The target is a flavin reductase family protein from Actinomycetes. Its binding site spans a short helix, the loop leading into it, and neighbouring strands, loops and helical surface.

Target sequence: MAIRQPGTVAAPAEVREVLPVDSADPVTTLGFRTLMSGFPSGVAVVCAVDQQQRPHGMTCTSLCSVTVDPPTLLVSLQVASGTLHALRERGSFTLNLLHAQGQGTAELFASRDPDRFGRATWQPSPVVGAPWLTEAAFALAECRVSQLVPVGDHTLVIGAVVNIQQRPDTPLLYGLRQFASWPGHAG

The starting design is an 89-residue minibinder: NEINFSGDSMDPLDALEFMLKAARDMRAGRTAFSVESQIEIVREFRRALEAMMRRGLDTEEERRLARELQRELEELLRELEEEDRRQRR

Structure prediction before any mutation:
Amino acid sequence: MAIRQPGTVAAPAEVREVLPVDSADPVTTLGFRTLMSGFPSGVAVVCAVDQQQRPHGMTCTSLCSVTVDPPTLLVSLQVASGTLHALRERGSFTLNLLHAQGQGTAELFASRDPDRFGRATWQPSPVVGAPWLTEAAFALAECRVSQLVPVGDHTLVIGAVVNIQQRPDTPLLYGLRQFASWPGHAG
Amino acid sequence: NEINFSGDSMDPLDALEFMLKAARDMRAGRTAFSVESQIEIVREFRRALEAMMRRGLDTEEERRLARELQRELEELLRELEEEDRRQRR
């Protein structure tokens, strides 16, 4: 078995050296928001209970699937959030996927209204006991926190999905800074 | 007017008030978190405060609360680290 000798390149190759590319203008907040607005999503409400059994919830579109084995998702939550504190304290949360008629609930849980849970129809979820928005959600995921990853003023919440309740329905969508329905459905 | 979701920037005044109340609750012992978890939370609050200050705070009230929060987090972290050392004995 012969040892292979290294080759030499006499002329420029297609592979370019990485040059410093720091002279571009910084990405603006407006530019980034505009970019992300062109990536439509579903709308969820993340819910948890604290040690005093008080319910917490917040509207979220920063959801993605991570892996199927084990079934894992993530959401990104603001650090200054009662929902994040509650799910850290209890180690569990629910994800409520809103149906097309759920815009009012999405707006409610995006607000600072102190009576949000008095204005919503909800019950404790069967496995983790966090709020299940039974009227506005067409799908529920019950999660245990597997990891919390801090990123600036947000924390990525990695959740292992331990139970699902769902029914066929049309999802609420958000994109281009507006709510929408799935094309071709009566909204 | 846009609706702010969890993936967007926090309203600075709301975020500062939340973190200040949470820090004061922890100092007063009104918390279910372990000392280790409180240290992690305080470090997260410090990172969030630094990010907010880097973007700039627009009002004197925001700047005043930010300075107050910075002092509270510094004192709380010192106290928690001392308590953590005692518990690791």

The binder meets the site with its N-terminal loop, its first two helices and the loop between them. All structures and binding effects here are computed, and however reasonable they look, none has been measured. Each mutant is made from the best design so far, the baseline, and its changes are kept only if it comes out ahead.

## Tryptophan at 45

What does Glu2→Asp/Phe45→Trp do? The binder's Glu2 has no steady partner, while Phe45, on helix 2, rests against the target's Val79 and His85.

The pair is predicted to be tolerated, with no gain. Trp45 meets the same residues and Asp2 stays free, so the larger ring seems to add little.

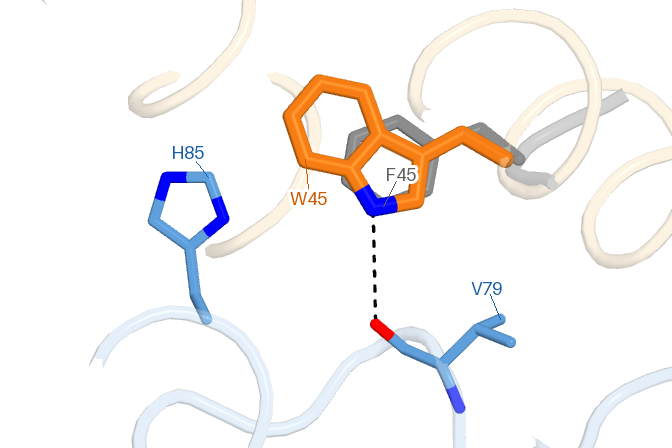
Phe45→Trp, with the old side chain in gray, the new one in orange and target Val79 and His85 in blue. In every panel, a dashed line is a polar contact in that particular model; the description keeps to bonds found in a majority of the models.

## Hydroxyls at 32 and 45

How does Ala32→Ser/Phe45→Tyr fare? Ala32, between the helices, touches target Gln51 and Glu89, and Phe45 lies on Val79 and His85.

The modelled interface improves, and this mutant becomes the baseline. Ser32 hydrogen-bonds to Glu89, while Tyr45 keeps Val79 and hydrogen-bonds to His85. Hydroxyls plausibly suit these polar partners, though neither change can be credited alone.

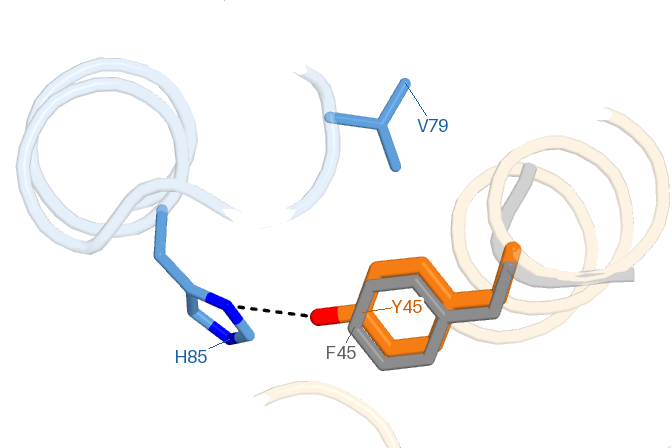
Phe45→Tyr beside target Val79 and His85.

## Polar residues at 5 and 33

What follows from Phe5→Asn/Phe33→Asp? In the N-terminal loop, Phe5 nestles among target Thr59, Thr61, Ala110, Tyr174 and Phe179. Phe33 covers target His85, Arg88 and Glu89.

The mutant comes out behind in the prediction. Asn5 only grazes Ala110, Asp33 puts negative charge beside Glu89, and the binder shifts, losing Ser32's hydrogen bond. Lost packing and repulsion probably both contribute.

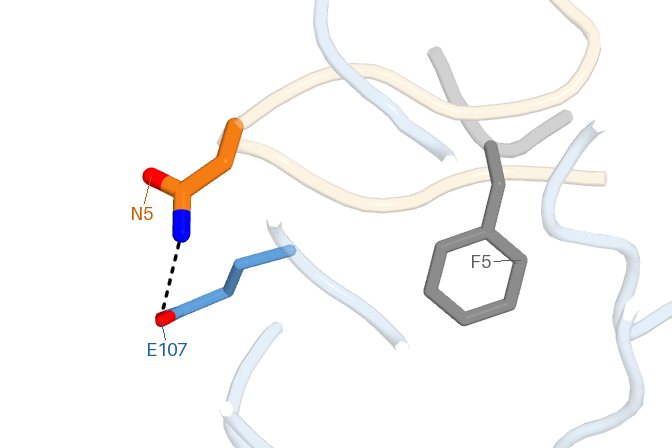
Phe5→Asn near target Glu107, with the old binder laid onto the new pose.

## Valines at 3 and 4

Does Ile3→Val/Asn4→Val matter? Neither loop residue holds a steady contact in the baseline.

Predicted binding is about the same. Both valines skim target Ala110, and Val3 also brushes Glu107, Tyr174 and Phe179, apparently too lightly to count.

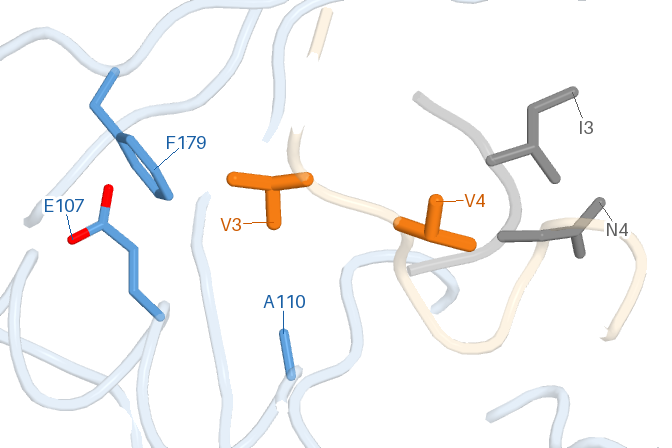
Ile3→Val/Asn4→Val near target Glu107, Ala110 and Phe179, with the old binder laid onto the new pose.

## Isoleucine at 5, arginine at 44

What about Phe5→Ile/Glu44→Arg? Phe5 occupies the patch around target Tyr174. On helix 2, Glu44 forms a salt bridge with target Arg88, hydrogen-bonds to Thr155 and touches Val79 and Pro150.

The pair is predicted to be severely damaging. No reliable binding pose emerges, so new contacts are unknown. A positive charge facing Arg88 is a reasonable suspect, but this mutant does not isolate it.

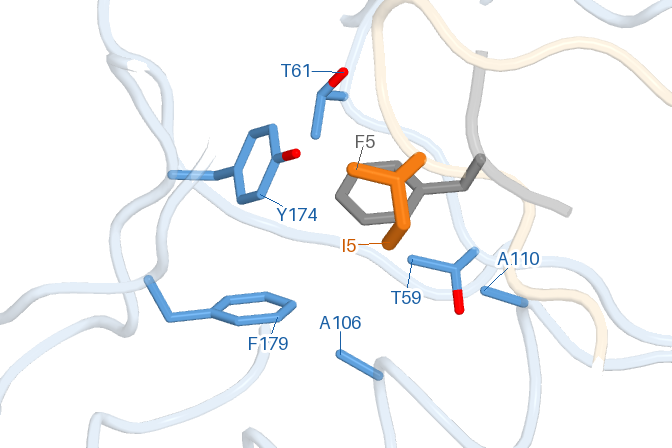
Phe5→Ile laid onto the earlier pose, among target Thr59, Thr61, Ala110, Tyr174 and Phe179.

## Hydrophobic residues at 14 and 44

How does the binder take Asp14→Leu/Glu44→Phe? Asp14, on helix 1, pairs with target Arg112, as Glu44 does with Arg88.

It is predicted to bind far more weakly, and cannot be placed on the target with confidence. Neither replacement can form a salt bridge, which suggests that at least one of these acids is important.

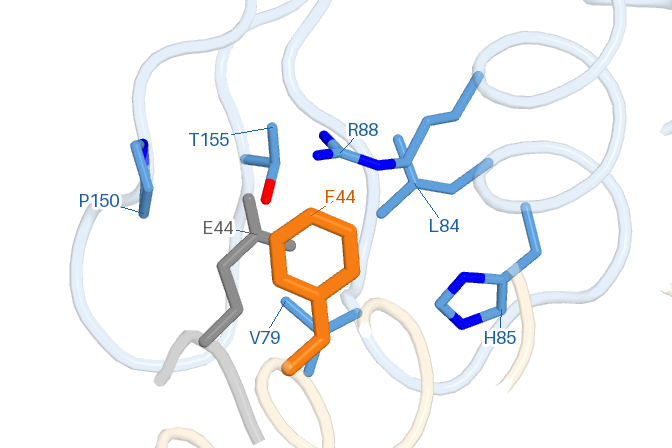
Glu44→Phe with target Val79, Arg88, Pro150 and Thr155.

## Glutamine at 10, isoleucine at 51

What comes of Met10→Gln/Ala51→Ile? Met10, in the loop before helix 1, leans on target Ala80, while Ala51 on helix 2 scarcely reaches Asp153.

The combination is predicted to be advantageous and joins the baseline. Gln10 lies against target Gln78 and hydrogen-bonds to the Ala80 backbone, and Ile51 covers Gly152 and Asp153. Together they seem to outweigh the loss of Phe5's contact with Ala110 and binder Asp8's backbone bond to Gln78.

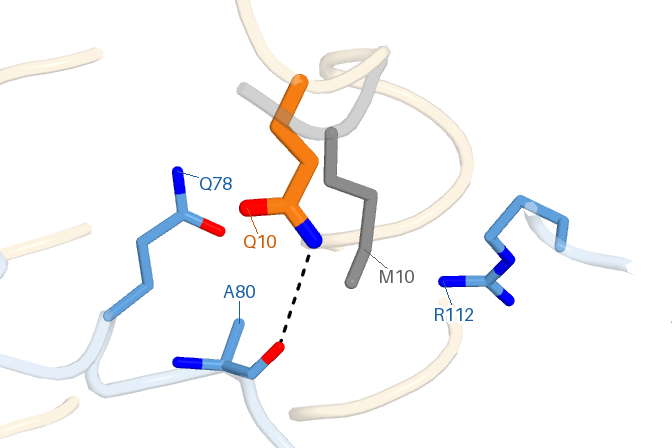
Met10→Gln beside target Gln78, Ala80 and Arg112.

## Isoleucine at 5, glutamate at 37

Where does Phe5→Ile/Ser37→Glu lead? Phe5 now sits on target Thr61 and Tyr174, and Ser37 on helix 2 has no lasting contact.

The prediction is level with the baseline. Ile5 keeps both partners and Glu37 finds none, so a ring seems unnecessary at 5. That points to Arg44 in the earlier Ile5 mutant, although the baseline has since changed.

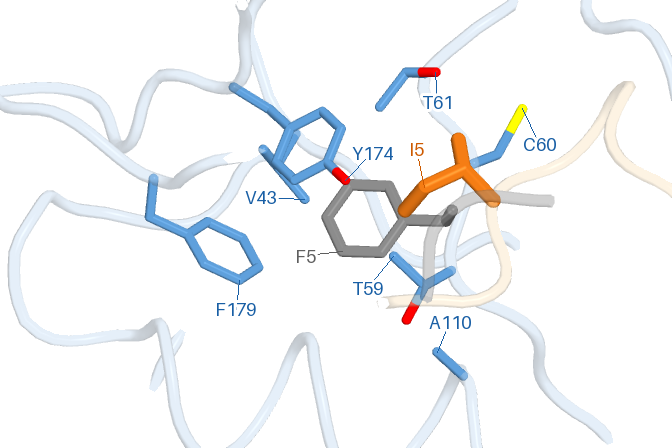
Phe5→Ile in the target patch around Thr61 and Tyr174.

## Tyrosine at 8, glutamate at 37

Does Asp8→Tyr/Ser37→Glu make a difference? The loop residue Asp8 just grazes target Arg33, and Ser37 is free.

Both changes are predicted to be tolerated together. Tyr8 settles against Arg33 and its backbone bonds to target Gln78, while Glu37 stays unengaged. The contacts do not explain why no gain follows.

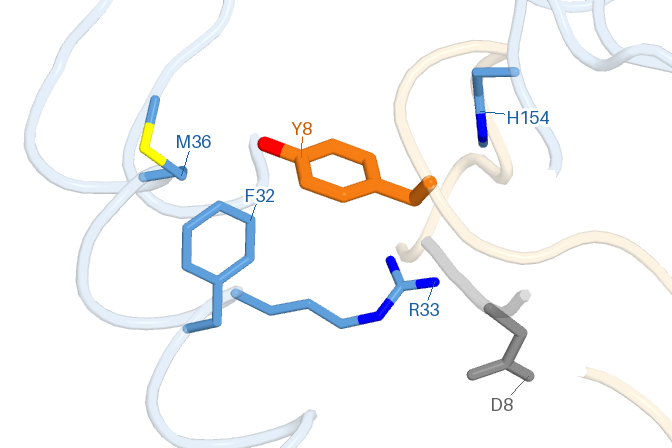
Asp8→Tyr near target Phe32, Arg33, Met36 and His154, with the old binder laid onto the new pose.

## Leucine at 2, lysine at 32

What happens with Glu2→Leu/Ser32→Lys? Glu2 lacks a stable partner, whereas Ser32 hydrogen-bonds to target Glu89.

The modelled interface holds steady. Leu2 reaches target Glu107 and Phe179, and Lys32 trades the hydrogen bond for contact with Gln51. A gain may offset a loss, or both may be minor.

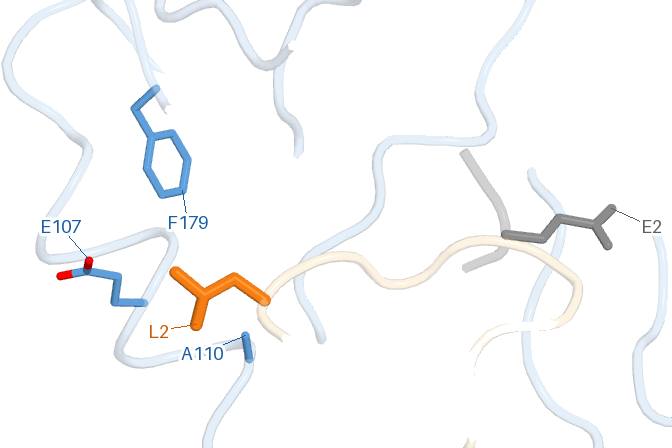
Glu2→Leu near target Glu107, Ala110 and Phe179, with the old binder laid onto the new pose.

## Tyrosines at 4 and 18

How does Asn4→Tyr/Phe18→Tyr compare? Asn4 is unengaged, but Phe18 on helix 1 lies across target Ala80, Ser81, Gly82 and His85, where loop turns into helix.

The prediction is roughly a tie. Tyr4 stays free, and in a shifted pose Tyr18 keeps all but His85. Covering the small residues with a ring may be enough.

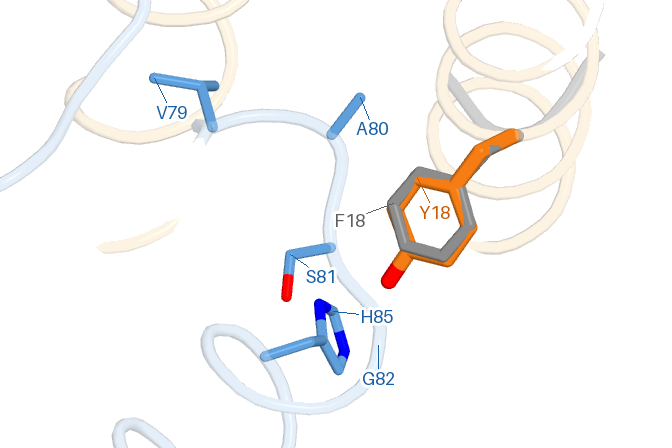
Phe18→Tyr over target Val79, Ala80, Ser81, Gly82 and His85.

## Alanine at 8, threonine at 51

What is the effect of Asp8→Ala/Ile51→Thr? Asp8 brushes target Arg33, and Ile51 rests on Gly152 and Asp153.

This mutant is predicted to bind more weakly. Ala8 touches target Ala110 and Thr51 keeps its partners, so the contacts offer no clear cause. The smaller, more polar threonine may cover that loop less well.

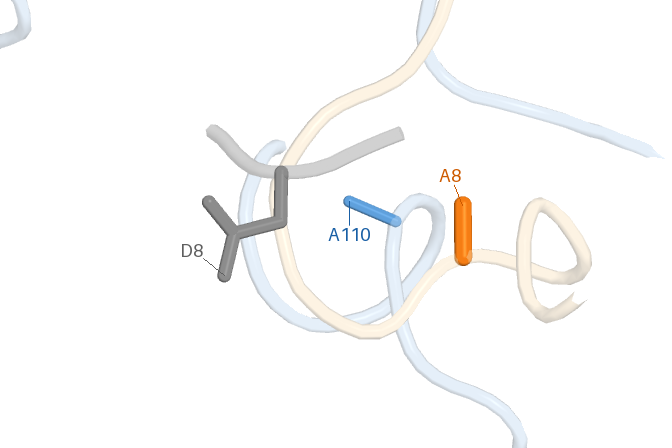
Asp8→Ala near target Ala110, with the old binder laid onto the new pose.

## Glycine at 1, aspartate at 6

Does Asn1→Gly/Ser6→Asp alter anything? Asn1 lightly touches target Ser37, and Ser6 has no steady contact in this baseline.

Expected binding stays much the same. Gly1 is free, Asp6 hydrogen-bonds to target Thr61, and Asp8 regains its backbone bond to Gln78. Such bonds in a loop may only repay the cost of displacing water.

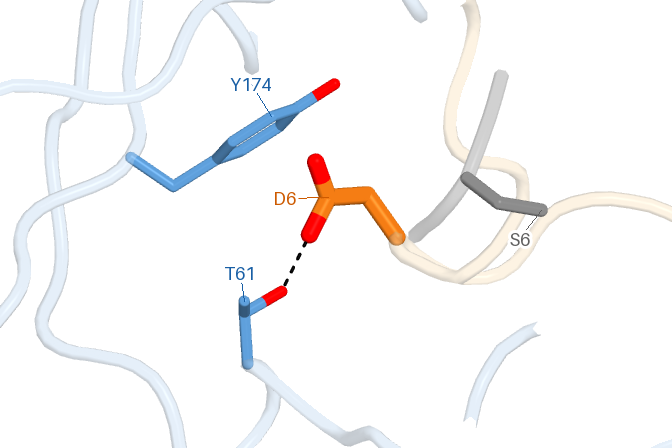
Ser6→Asp near target Thr61 and Tyr174, with the old binder laid onto the new pose.

## Alanine at 18, leucine at 22

What if bulk moves along helix 1, with Phe18→Ala/Ala22→Leu? Phe18 spans target Ala80 to Gly82 and His85, which Ala22 only just reaches.

The modelled interface deteriorates sharply. Ala18 retains a faint touch on Ala80, and Leu22 meets His85 while binder Phe33 loses it. Leucine a turn away probably cannot fill the space left by the ring.

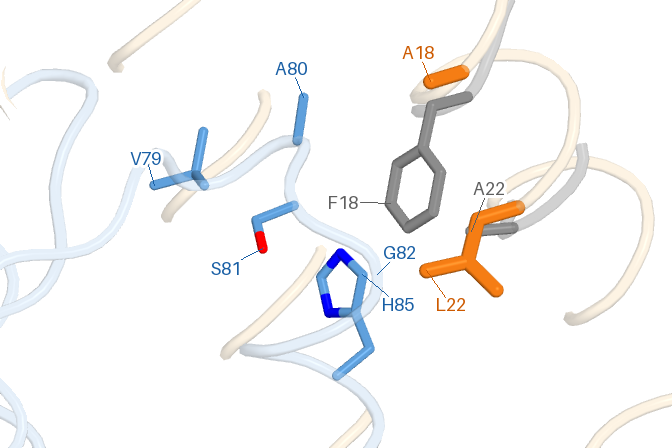
Phe18→Ala/Ala22→Leu beside target Val79, Ala80, Ser81, Gly82 and His85.

## Glutamine at 5, leucine at 18

How does Phe5→Gln/Phe18→Leu turn out? Phe5 contacts target Thr61 and Tyr174, and Phe18 covers Ala80 to Gly82 and His85.

It falls behind in the prediction. The binder shifts, with Gln5 bonding to target Met36 and Thr61 and still touching Tyr174. Leu18 moves to Asp50, His56, His85 and Ala86, and Asp14 loses Arg112. Leaving the Ala80 loop and breaking that salt bridge are likely costs.

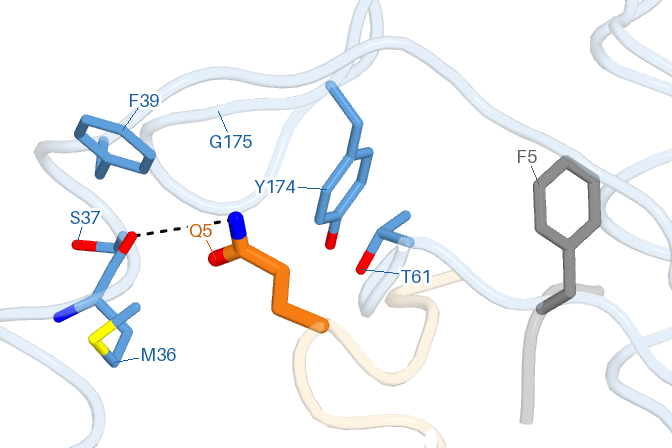
Phe5→Gln near target Met36, Thr61 and Tyr174, with the old binder laid onto the new pose.

## Glutamine at 8, tryptophan at 18

What does Asp8→Gln/Phe18→Trp bring? Asp8 skims target Arg33, while Phe18 sits over Ala80, Ser81, Gly82 and His85.

The pair is predicted to be neutral. Trp18 preserves those contacts, and Gln8 only brushes target Arg33, Gln78 and His154. A flat aromatic face appears to matter more at 18 than its exact size.

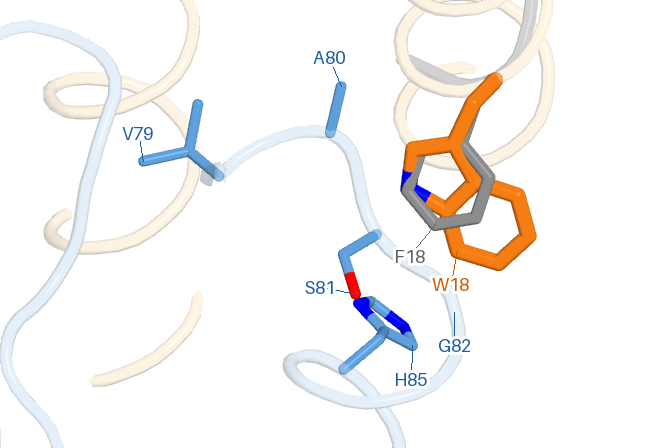
Phe18→Trp over target Val79, Ala80, Ser81, Gly82 and His85.

## Glycine at 1, isoleucine at 5

Where does Asn1→Gly/Phe5→Ile land? Asn1 grazes target Ser37, and Phe5 leans on Thr61 and Tyr174.

It draws level in the prediction. Ile5 keeps Tyr174, while the backbones of Gly1 and Ile3 bond to target Glu107 and Tyr174, respectively. The loop seems to have several comparable arrangements.

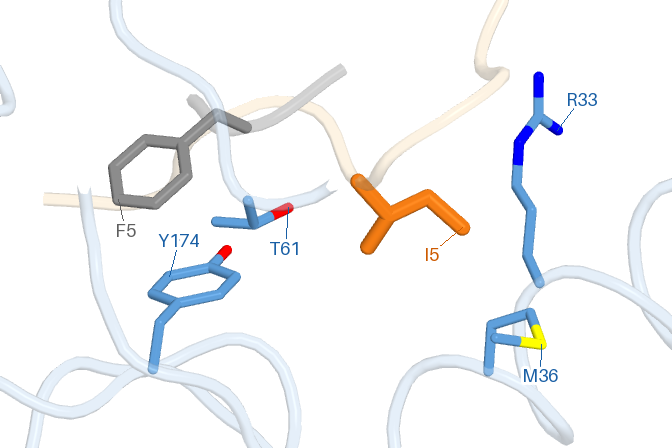
Phe5→Ile near target Arg33, Met36, Thr61 and Tyr174, with the old binder laid onto the new pose.

## Asparagine at 22, histidine at 33

What results from Ala22→Asn/Phe33→His? Ala22 hardly reaches target His85, and Phe33 lies along His85, Arg88 and Glu89.

The changes are predicted to be damaging. Asn22 hydrogen-bonds to His85, but both His33 and Phe18 lose touch with it. The new bond probably does not make up for that aromatic packing.

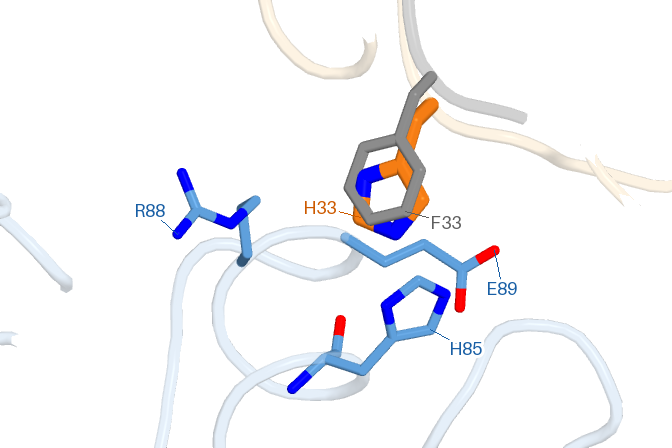
Phe33→His beside target His85, Arg88 and Glu89.

## What the predictions favor

The best design carries Met10→Gln/Ala32→Ser/Phe45→Tyr/Ala51→Ile. It has a confidently modelled interface and is predicted to bind far more tightly than the start.

Final sequence: NEINFSGDSQDPLDALEFMLKAARDMRAGRTSFSVESQIEIVREYRRALEIMMRRGLDTEEERRLARELQRELEELLRELEEEDRRQRR

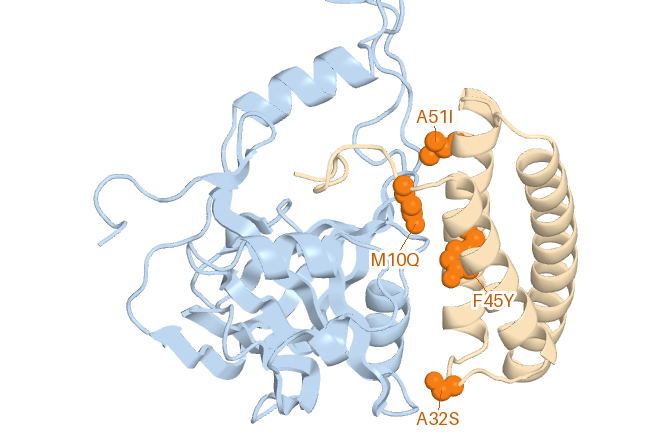
The final complex, with the target pale blue, the binder pale orange and the changed side chains as orange spheres.

The predictions favor aromatic cover around the target's His85 and the loop before it. Binder position 18 accepts phenylalanine, tyrosine or tryptophan, and 33 does best with phenylalanine among the residues tried. They also favor keeping Glu44 opposite target Arg88 and Asp14 opposite Arg112, though neither was changed alone.

Around this core, the predicted gains come in pairs: Gln10 at the target's Ala80 backbone with Ile51 on Gly152 and Asp153, and Ser32 at Glu89 with Tyr45 on Val79. Position 32 also tolerates lysine, and Tyr45's bond to His85 is absent from the final model, so neither hydrogen bond looks essential. At 5, phenylalanine or isoleucine serves against target Tyr174, while extra contacts nearby in that loop bring no clear benefit.

The mutants that fall behind, each with paired changes, suggest what to avoid: removing the ring at 18, replacing the acids that face the arginines, and putting polar residues at 5, 33 or 51, especially a negative charge beside the target's Glu89.